Substitutions in a minibinder against an ACB domain-containing protein

The target is an ACB domain-containing protein from Basidiomycota.

Target sequence: MSNIKAQFDKAVQIVKELPAEGPLKPTQDDQLLFYGYFKQANEGDNTTTRPGAFDFKGKYKWDAWKKLEGTSKEEAMAKYVELLKSKLEAAGDETSKAKLAELEAAGAA

Starting binder sequence: SREKREFRRQYRRFRRRMEASDDPELRRRAARLFARLDRVLDRADRLSDEEFRRETARILADFEREYIEQMAKHDGNYLLNPNQ

Nothing here was measured in a laboratory: all structures and outcomes are computed predictions.

Binder Tyr67, in helix 3, rests against target Phe56, and Gly76, in the C-terminal loop, makes a backbone hydrogen bond to target Gln31. Does Tyr67Phe/Gly76Pro weaken or strengthen the association?

Result: It is predicted to strengthen it, and this variant becomes the working design. Phe67 keeps the ring contact, while Pro76 trades the hydrogen bond for packing against target Ala20 and Pro26. Either substitution could be responsible.

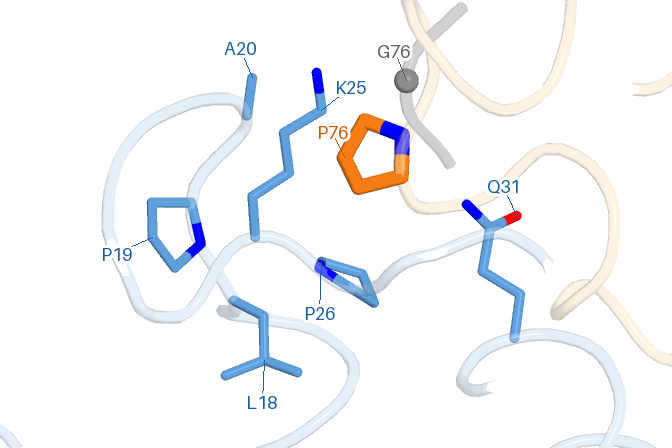
Gly76Pro near target Ala20, Pro26 and Gln31, with the old residue gray, the new one orange and the target blue. In every panel, a dashed line is a polar contact in that particular model; the text follows the consensus of the predictions, so the two can differ.

In helix 3, Glu64 meets target Phe56 and forms a salt bridge with Lys59, while Ala72 contacts target Gln28 and Gln31. The backbone of loop residue Asn81 bonds to target Lys61. Would Glu64Gly/Ala72Ser/Asn81Ser be a stronger or weaker candidate?

Result: Neither; it is modelled as about equivalent and is not kept. Gly64 and Ser72 only graze the target, while Ser81 retains the backbone bond. New packing between binder Leu60 and target Ala53 may offset the losses.

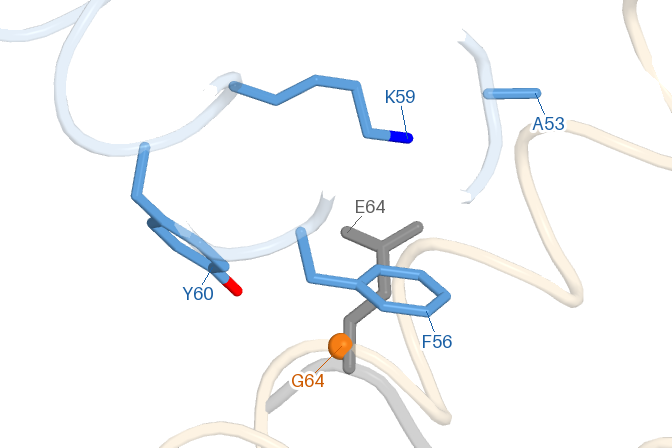
Glu64Gly near target Phe56, Lys59 and Tyr60.

In helix 1, Phe7 lies against target Ala53 and Phe54, and Gln10 touches that ring and bonds to the Ala53 backbone. How does Phe7Trp/Gln10Leu compare with the working design?

Result: Its predicted affinity falls short. Both new residues touch target Phe54 but lose Ala53, and binder Leu37 loses its Phe54 contact. The bulkier tryptophan may disturb the fit.

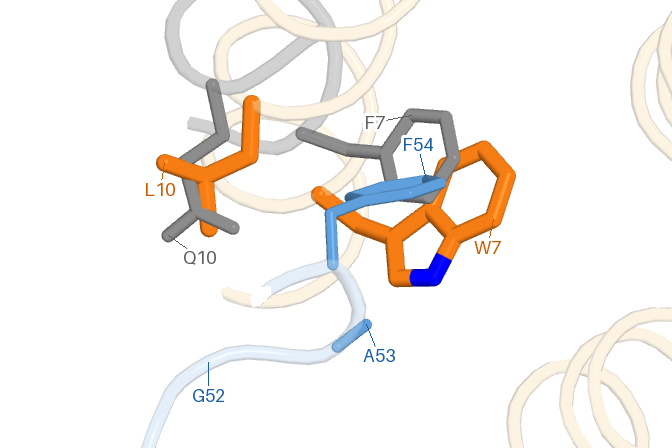
Phe7Trp/Gln10Leu near target Ala53 and Phe54.

Binder Phe67 rests on target Phe56. Suppose Phe67Leu were introduced: what would happen to binding?

Result: It is predicted to weaken greatly. Leu67 still reaches Phe56, but binder Ile68 loses target Phe56 and Lys57. An aromatic ring at 67 probably supports the neighboring packing as leucine cannot.

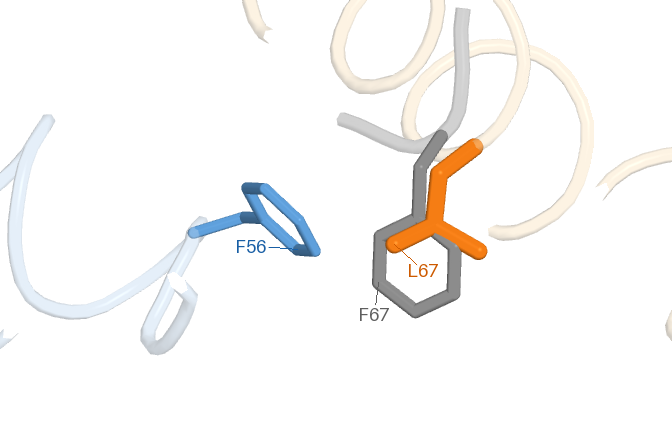
Phe67Leu beside target Phe56.

Binder Pro76 sits against target Ala20 and Pro26. Should you expect Pro76Ala to boost binding?

Result: No, expect little change, so Pro76 stays. Ala76 keeps target Pro26, loses Ala20 and regains the backbone bond to Gln31, apparently an even trade.

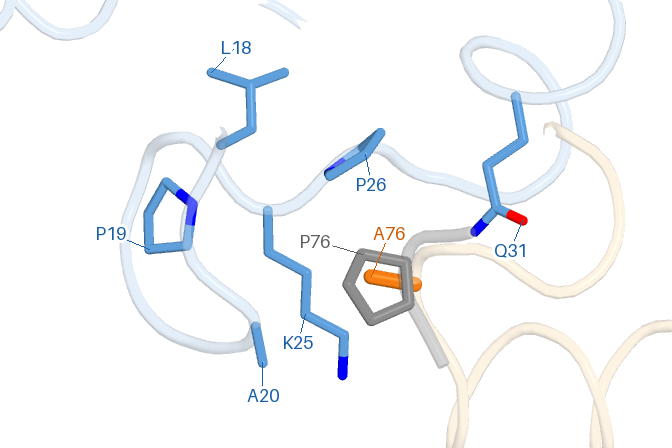
Pro76Ala near target Ala20, Pro26 and Gln31.

Phe14, in helix 1, touches target Phe54 and Phe56. In helix 3, Phe67 touches Phe56 too, and Ile68 contacts target Gln28, Phe56, Lys57 and Tyr60. Does Phe14Tyr/Phe67Tyr/Ile68Val damage binding?

Result: It doesn't; predicted binding improves, and this becomes the working design. Both tyrosines keep the ring contacts, and Val68 touches only target Phe56 and Tyr60. The smaller valine may fit better, though its effect is not isolated.

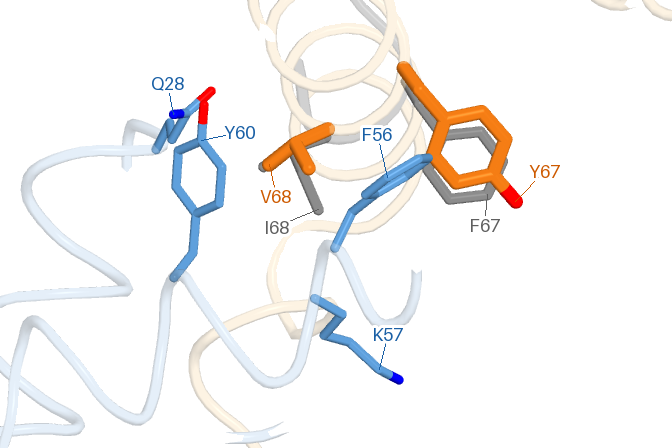
Phe67Tyr/Ile68Val near target Gln28, Phe56, Lys57 and Tyr60.

Binder Tyr14 now spans target Phe54 and Phe56. Does Tyr14Phe weaken or strengthen the association?

Result: It strengthens the modelled association and joins the working design. Phe14 touches the same rings, although binder Gln10 loses its bond to target Ala53. This nonpolar patch probably suits a ring without a hydroxyl, so the preceding gain likely came from positions 67 and 68, singly or together.

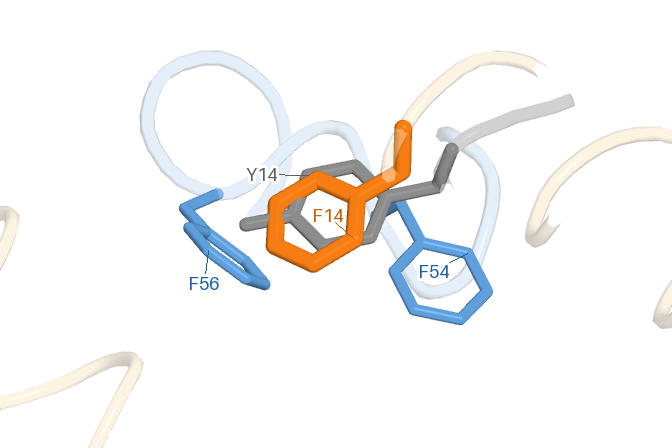
Tyr14Phe beside target Phe54 and Phe56.

Arg65, in helix 3, grazes target Tyr60, and loop residue Leu79 lies against target Gln28, Gln31 and Leu32. Would Arg65Pro/Leu79Phe be a stronger or weaker candidate?

Result: Much weaker, by prediction. Phe79 additionally reaches target Lys57, Tyr60 and Lys61, but binder Val68 loses target Phe56 and several backbone bonds rearrange. Proline may distort the helix, or the larger ring may displace the loop.

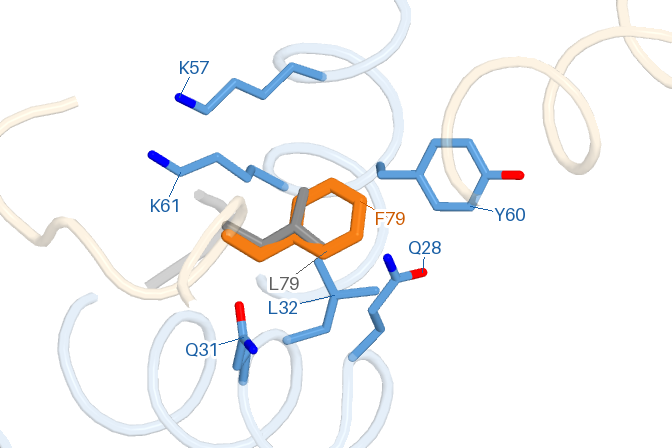
Leu79Phe near target Gln28, Gln31, Leu32 and Tyr60.

Binder Tyr67 and Val68 share target Phe56, and loop residue Leu80 nestles against target Val15, Gln31 and Phe34. How does Tyr67Phe/Val68Met/Leu80Tyr compare with the working design?

Result: Its computed affinity falls far short. Phe67 keeps its contact, Met68 adds target Lys57, and Tyr80 adds target Pro26, Tyr35 and a bond to the Val15 backbone. Extra contacts need not mean a better fit, and the larger side chains may crowd their sites.

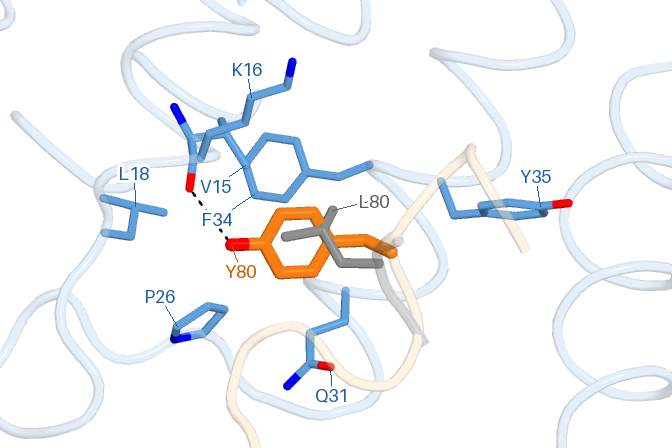
Leu80Tyr near target Val15, Pro26, Phe34 and Tyr35.

In the loop, Tyr78 leans on target Lys57, Leu79 on target Gln28, Gln31 and Leu32, and Pro82 on target Phe38. What would happen if Tyr78Phe/Leu79Phe/Pro82Asn were introduced?

Result: Binding is expected to weaken. Both phenylalanines gain contacts, but Asn82 finds no lasting partner and binder Leu80 loses target Val15. The lost nonpolar packing may outweigh the gains.

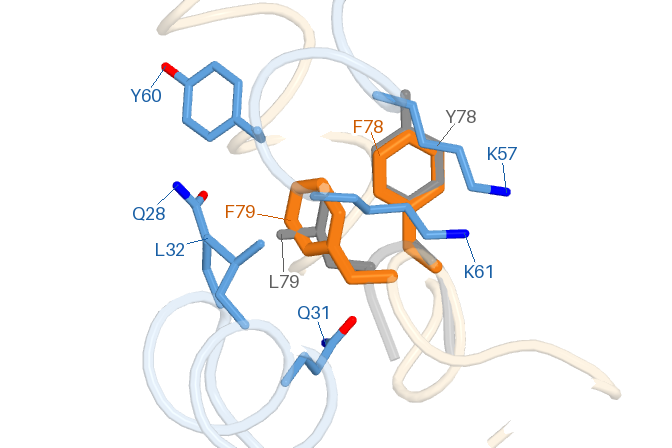
Tyr78Phe/Leu79Phe near target Gln31, Leu32 and Lys57.

Binder Phe7 covers target Ala53 and Phe54, while Ala72 touches target Gln28 and bonds through its backbone to Gln31. Should you expect Phe7Val/Ala72Gly to boost binding?

Result: No, expect a steep decline. Both smaller residues scarcely reach the target, and binder Val68 and Pro76 also lose contacts. Valine is probably too short, and glycine may loosen helix 3.

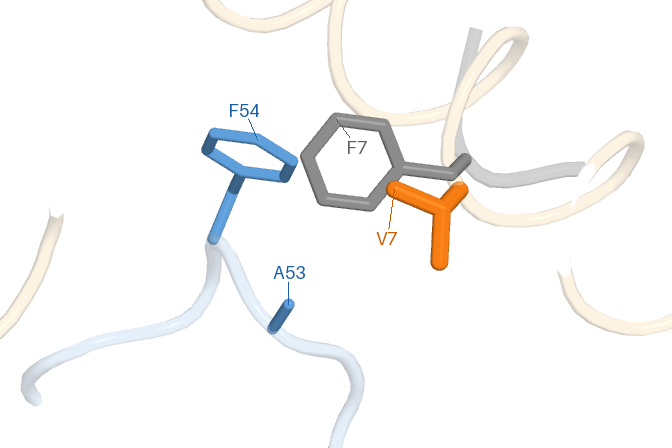
Phe7Val beside target Ala53 and Phe54.

Binder Phe14 meets target Phe54 and Phe56, and Leu80 meets target Val15, Gln31 and Phe34. Does Phe14Tyr/Leu80Glu damage binding?

Result: It does; predicted binding suffers badly. Tyr14 keeps its contacts, but Glu80 leaves the leucine's site for a salt bridge with target Lys57. A charge likely suits that largely nonpolar site poorly, and Tyr14 was already unfavorable alone.

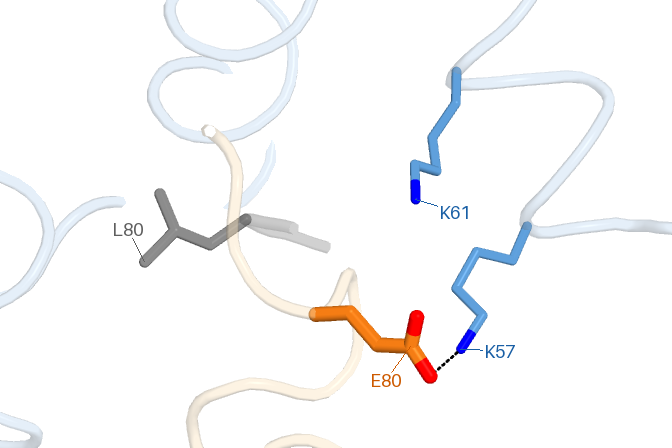
Leu80Glu near target Lys57 and Lys61, with the old binder laid onto the new pose.

Along the loop, Pro76 contacts target Ala20 and Pro26, Asn77 grazes target Gln31, and Leu79 contacts target Gln28, Gln31 and Leu32. Does Pro76Phe/Asn77Tyr/Leu79His weaken or strengthen the association?

Result: It is predicted to weaken it severely. The binder cannot be placed reliably, so no contacts explain the loss.

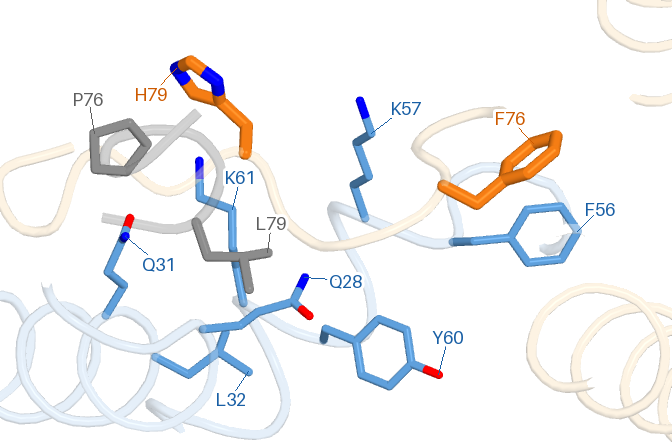
Pro76Phe/Leu79His with target Gln28, Gln31, Leu32 and Lys57.

Binder Val68 sits against target Phe56 and Tyr60. Would Val68Gln be a stronger or weaker candidate?

Result: Far weaker, as modelled. Gln68 keeps only Tyr60, and binder Ala72 and Lys73 lose their backbone bonds to the target. A longer, polar side chain seems ill suited to these aromatic rings.

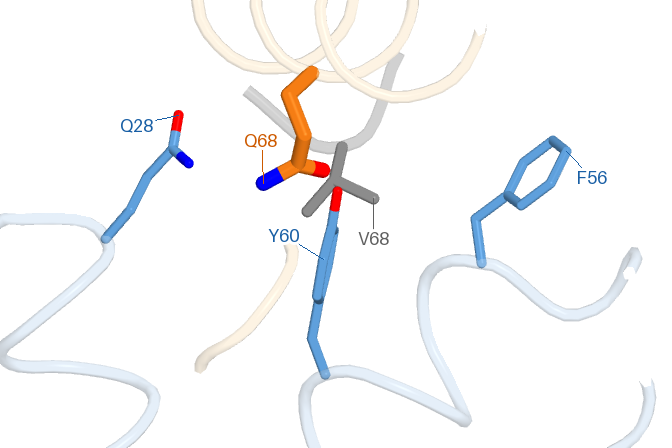
Val68Gln near target Gln28, Phe56 and Tyr60.

In helix 3, Leu60 contacts target Phe54 and Phe56, Glu69 brushes target Gln28, and Ala72 meets target Gln28 and Gln31. How does Leu60Glu/Glu69Asp/Ala72Ser compare with the working design?

Result: Its predicted affinity is far lower. Glu60 bonds to the target Phe54 backbone and takes over target Lys59 from binder Glu64. Asp69 bonds to target Gln28, which Ser72 hardly reaches. Placing a charge against the two rings may cost more than the new bonds return.

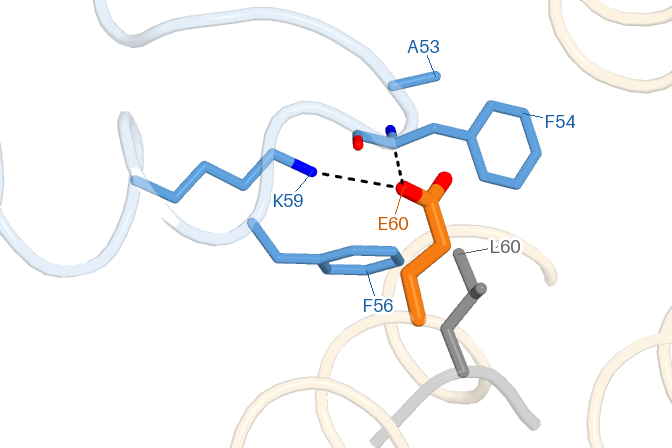
Leu60Glu near target Phe54, Phe56 and Lys59.

Binder Glu64 lies across target Phe56 and Tyr60 and pairs with Lys59. Suppose Glu64Gly were introduced alone: what would happen?

Result: Binding is predicted to weaken sharply. Gly64 loses the salt bridge and most of the packing. The same substitution was tolerated earlier, with two others and in a design carrying Phe67 and Ile68, so its cost seems to depend on context.

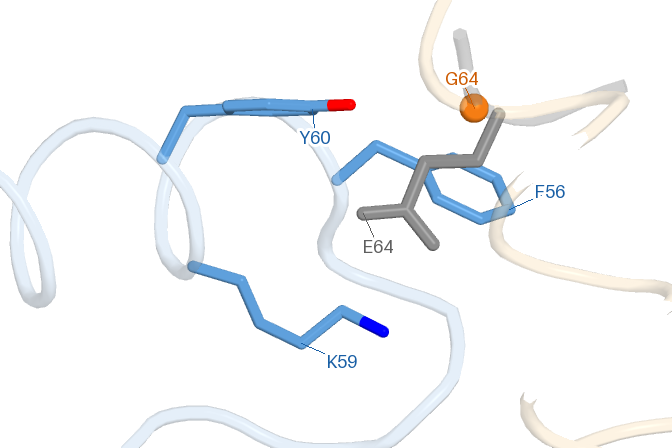
Glu64Gly beside target Phe56, Lys59 and Tyr60.

The backbone of Lys73, in helix 3, bonds to target Lys25, and Leu80 contacts target Val15, Gln31 and Phe34. Should you expect Lys73Leu/Leu80Ala to boost binding?

Result: No, expect a large decline. Leu73 loses the bond, and Ala80 retains only target Gln31. Alanine is probably too small for this site, though either substitution may contribute.

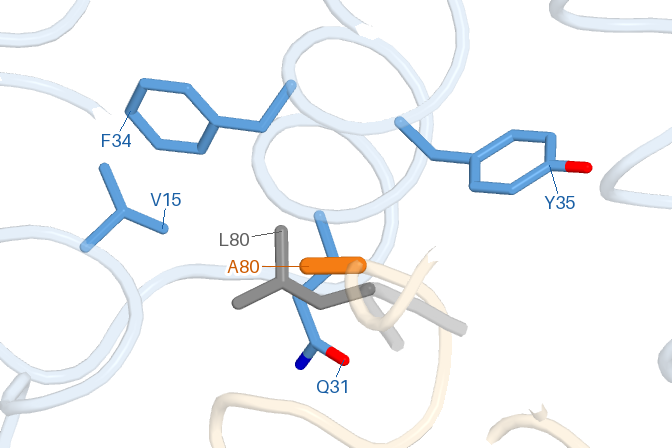
Leu80Ala near target Val15, Gln31 and Phe34.

Binder Gln10 touches target Phe54, Glu55 in helix 3 has no consistent partner, and Val68 touches target Phe56 and Tyr60. Does Gln10Glu/Glu55Gln/Val68Ile damage binding?

Result: It does; computed binding suffers greatly. Glu10 and Gln55 behave like their predecessors, while Ile68 adds target Gln28 and Lys57. These contacts do not explain the decline.

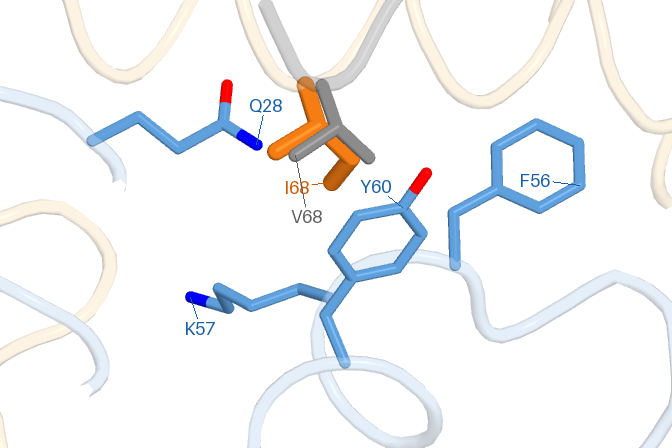
Val68Ile near target Gln28, Phe56, Lys57 and Tyr60.

Tyr11, in helix 1, contacts target Phe54, Leu60 contacts target Phe54 and Phe56, and Leu80 contacts target Val15, Gln31 and Phe34. Does Tyr11Met/Leu60Phe/Leu80Lys weaken or strengthen the association?

Result: It greatly weakens the predicted association. No dependable arrangement of the complex emerges, so the cause cannot be assigned.

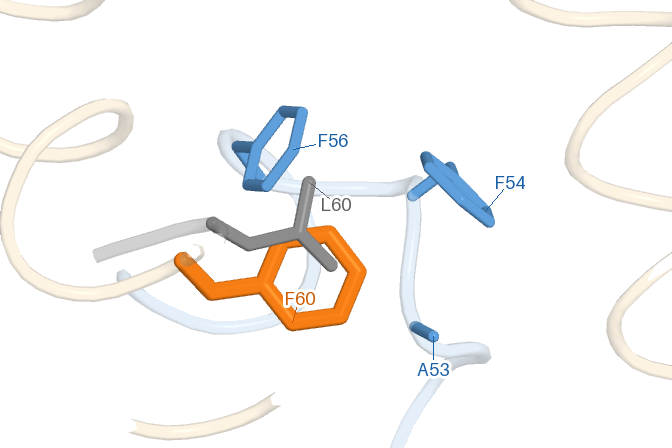
Leu60Phe with target Ala53, Phe54 and Phe56.

The best design overall is the working design reached with Tyr14Phe. It differs from the start only by Ile68Val/Gly76Pro, has a confidently modelled interface and is predicted to bind far better.

Final binder sequence: SREKREFRRQYRRFRRRMEASDDPELRRRAARLFARLDRVLDRADRLSDEEFRRETARILADFEREYVEQMAKHDPNYLLNPNQ

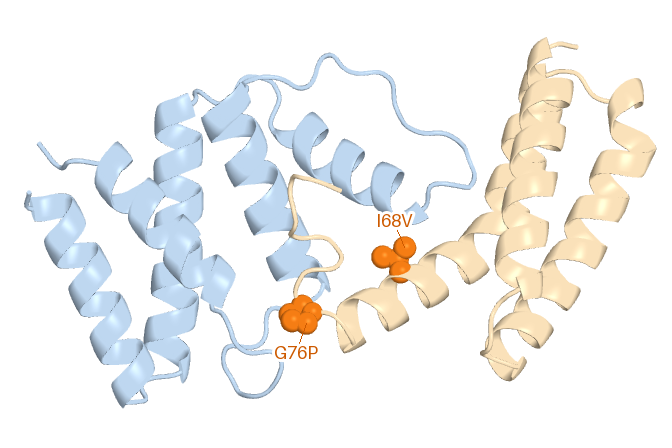
The final complex, with the target pale blue, the binder pale orange and the Ile68Val/Gly76Pro side chains as orange spheres.

The predictions favor a binder that surrounds target Phe54 and Phe56 with aromatic and nonpolar side chains, supplied here by Phe7, Tyr11, Phe14, Leu37, Leu60, Phe63, Tyr67 and Val68. Single substitutions give the clearest preferences: phenylalanine over tyrosine at 14, an aromatic ring over leucine at 67, and compact valine over glutamine at 68. In the final design they also favor Glu64, which pairs with target Lys59.

In the binder's loop, the predictions accept proline or alanine at 76 and favor Leu79 against target Leu32, Leu80 against target Val15 and Phe34, and Pro82 against target Phe38, with backbone bonds to target Gln31. The evidence for 79, 80 and 82 comes only from combined substitutions. With that same caution, the predictions argue against charges at 60 or 80, changes of size at 7, 79 or 80, and proline within helix 3. They favor a close fit at both patches over simply adding contacts.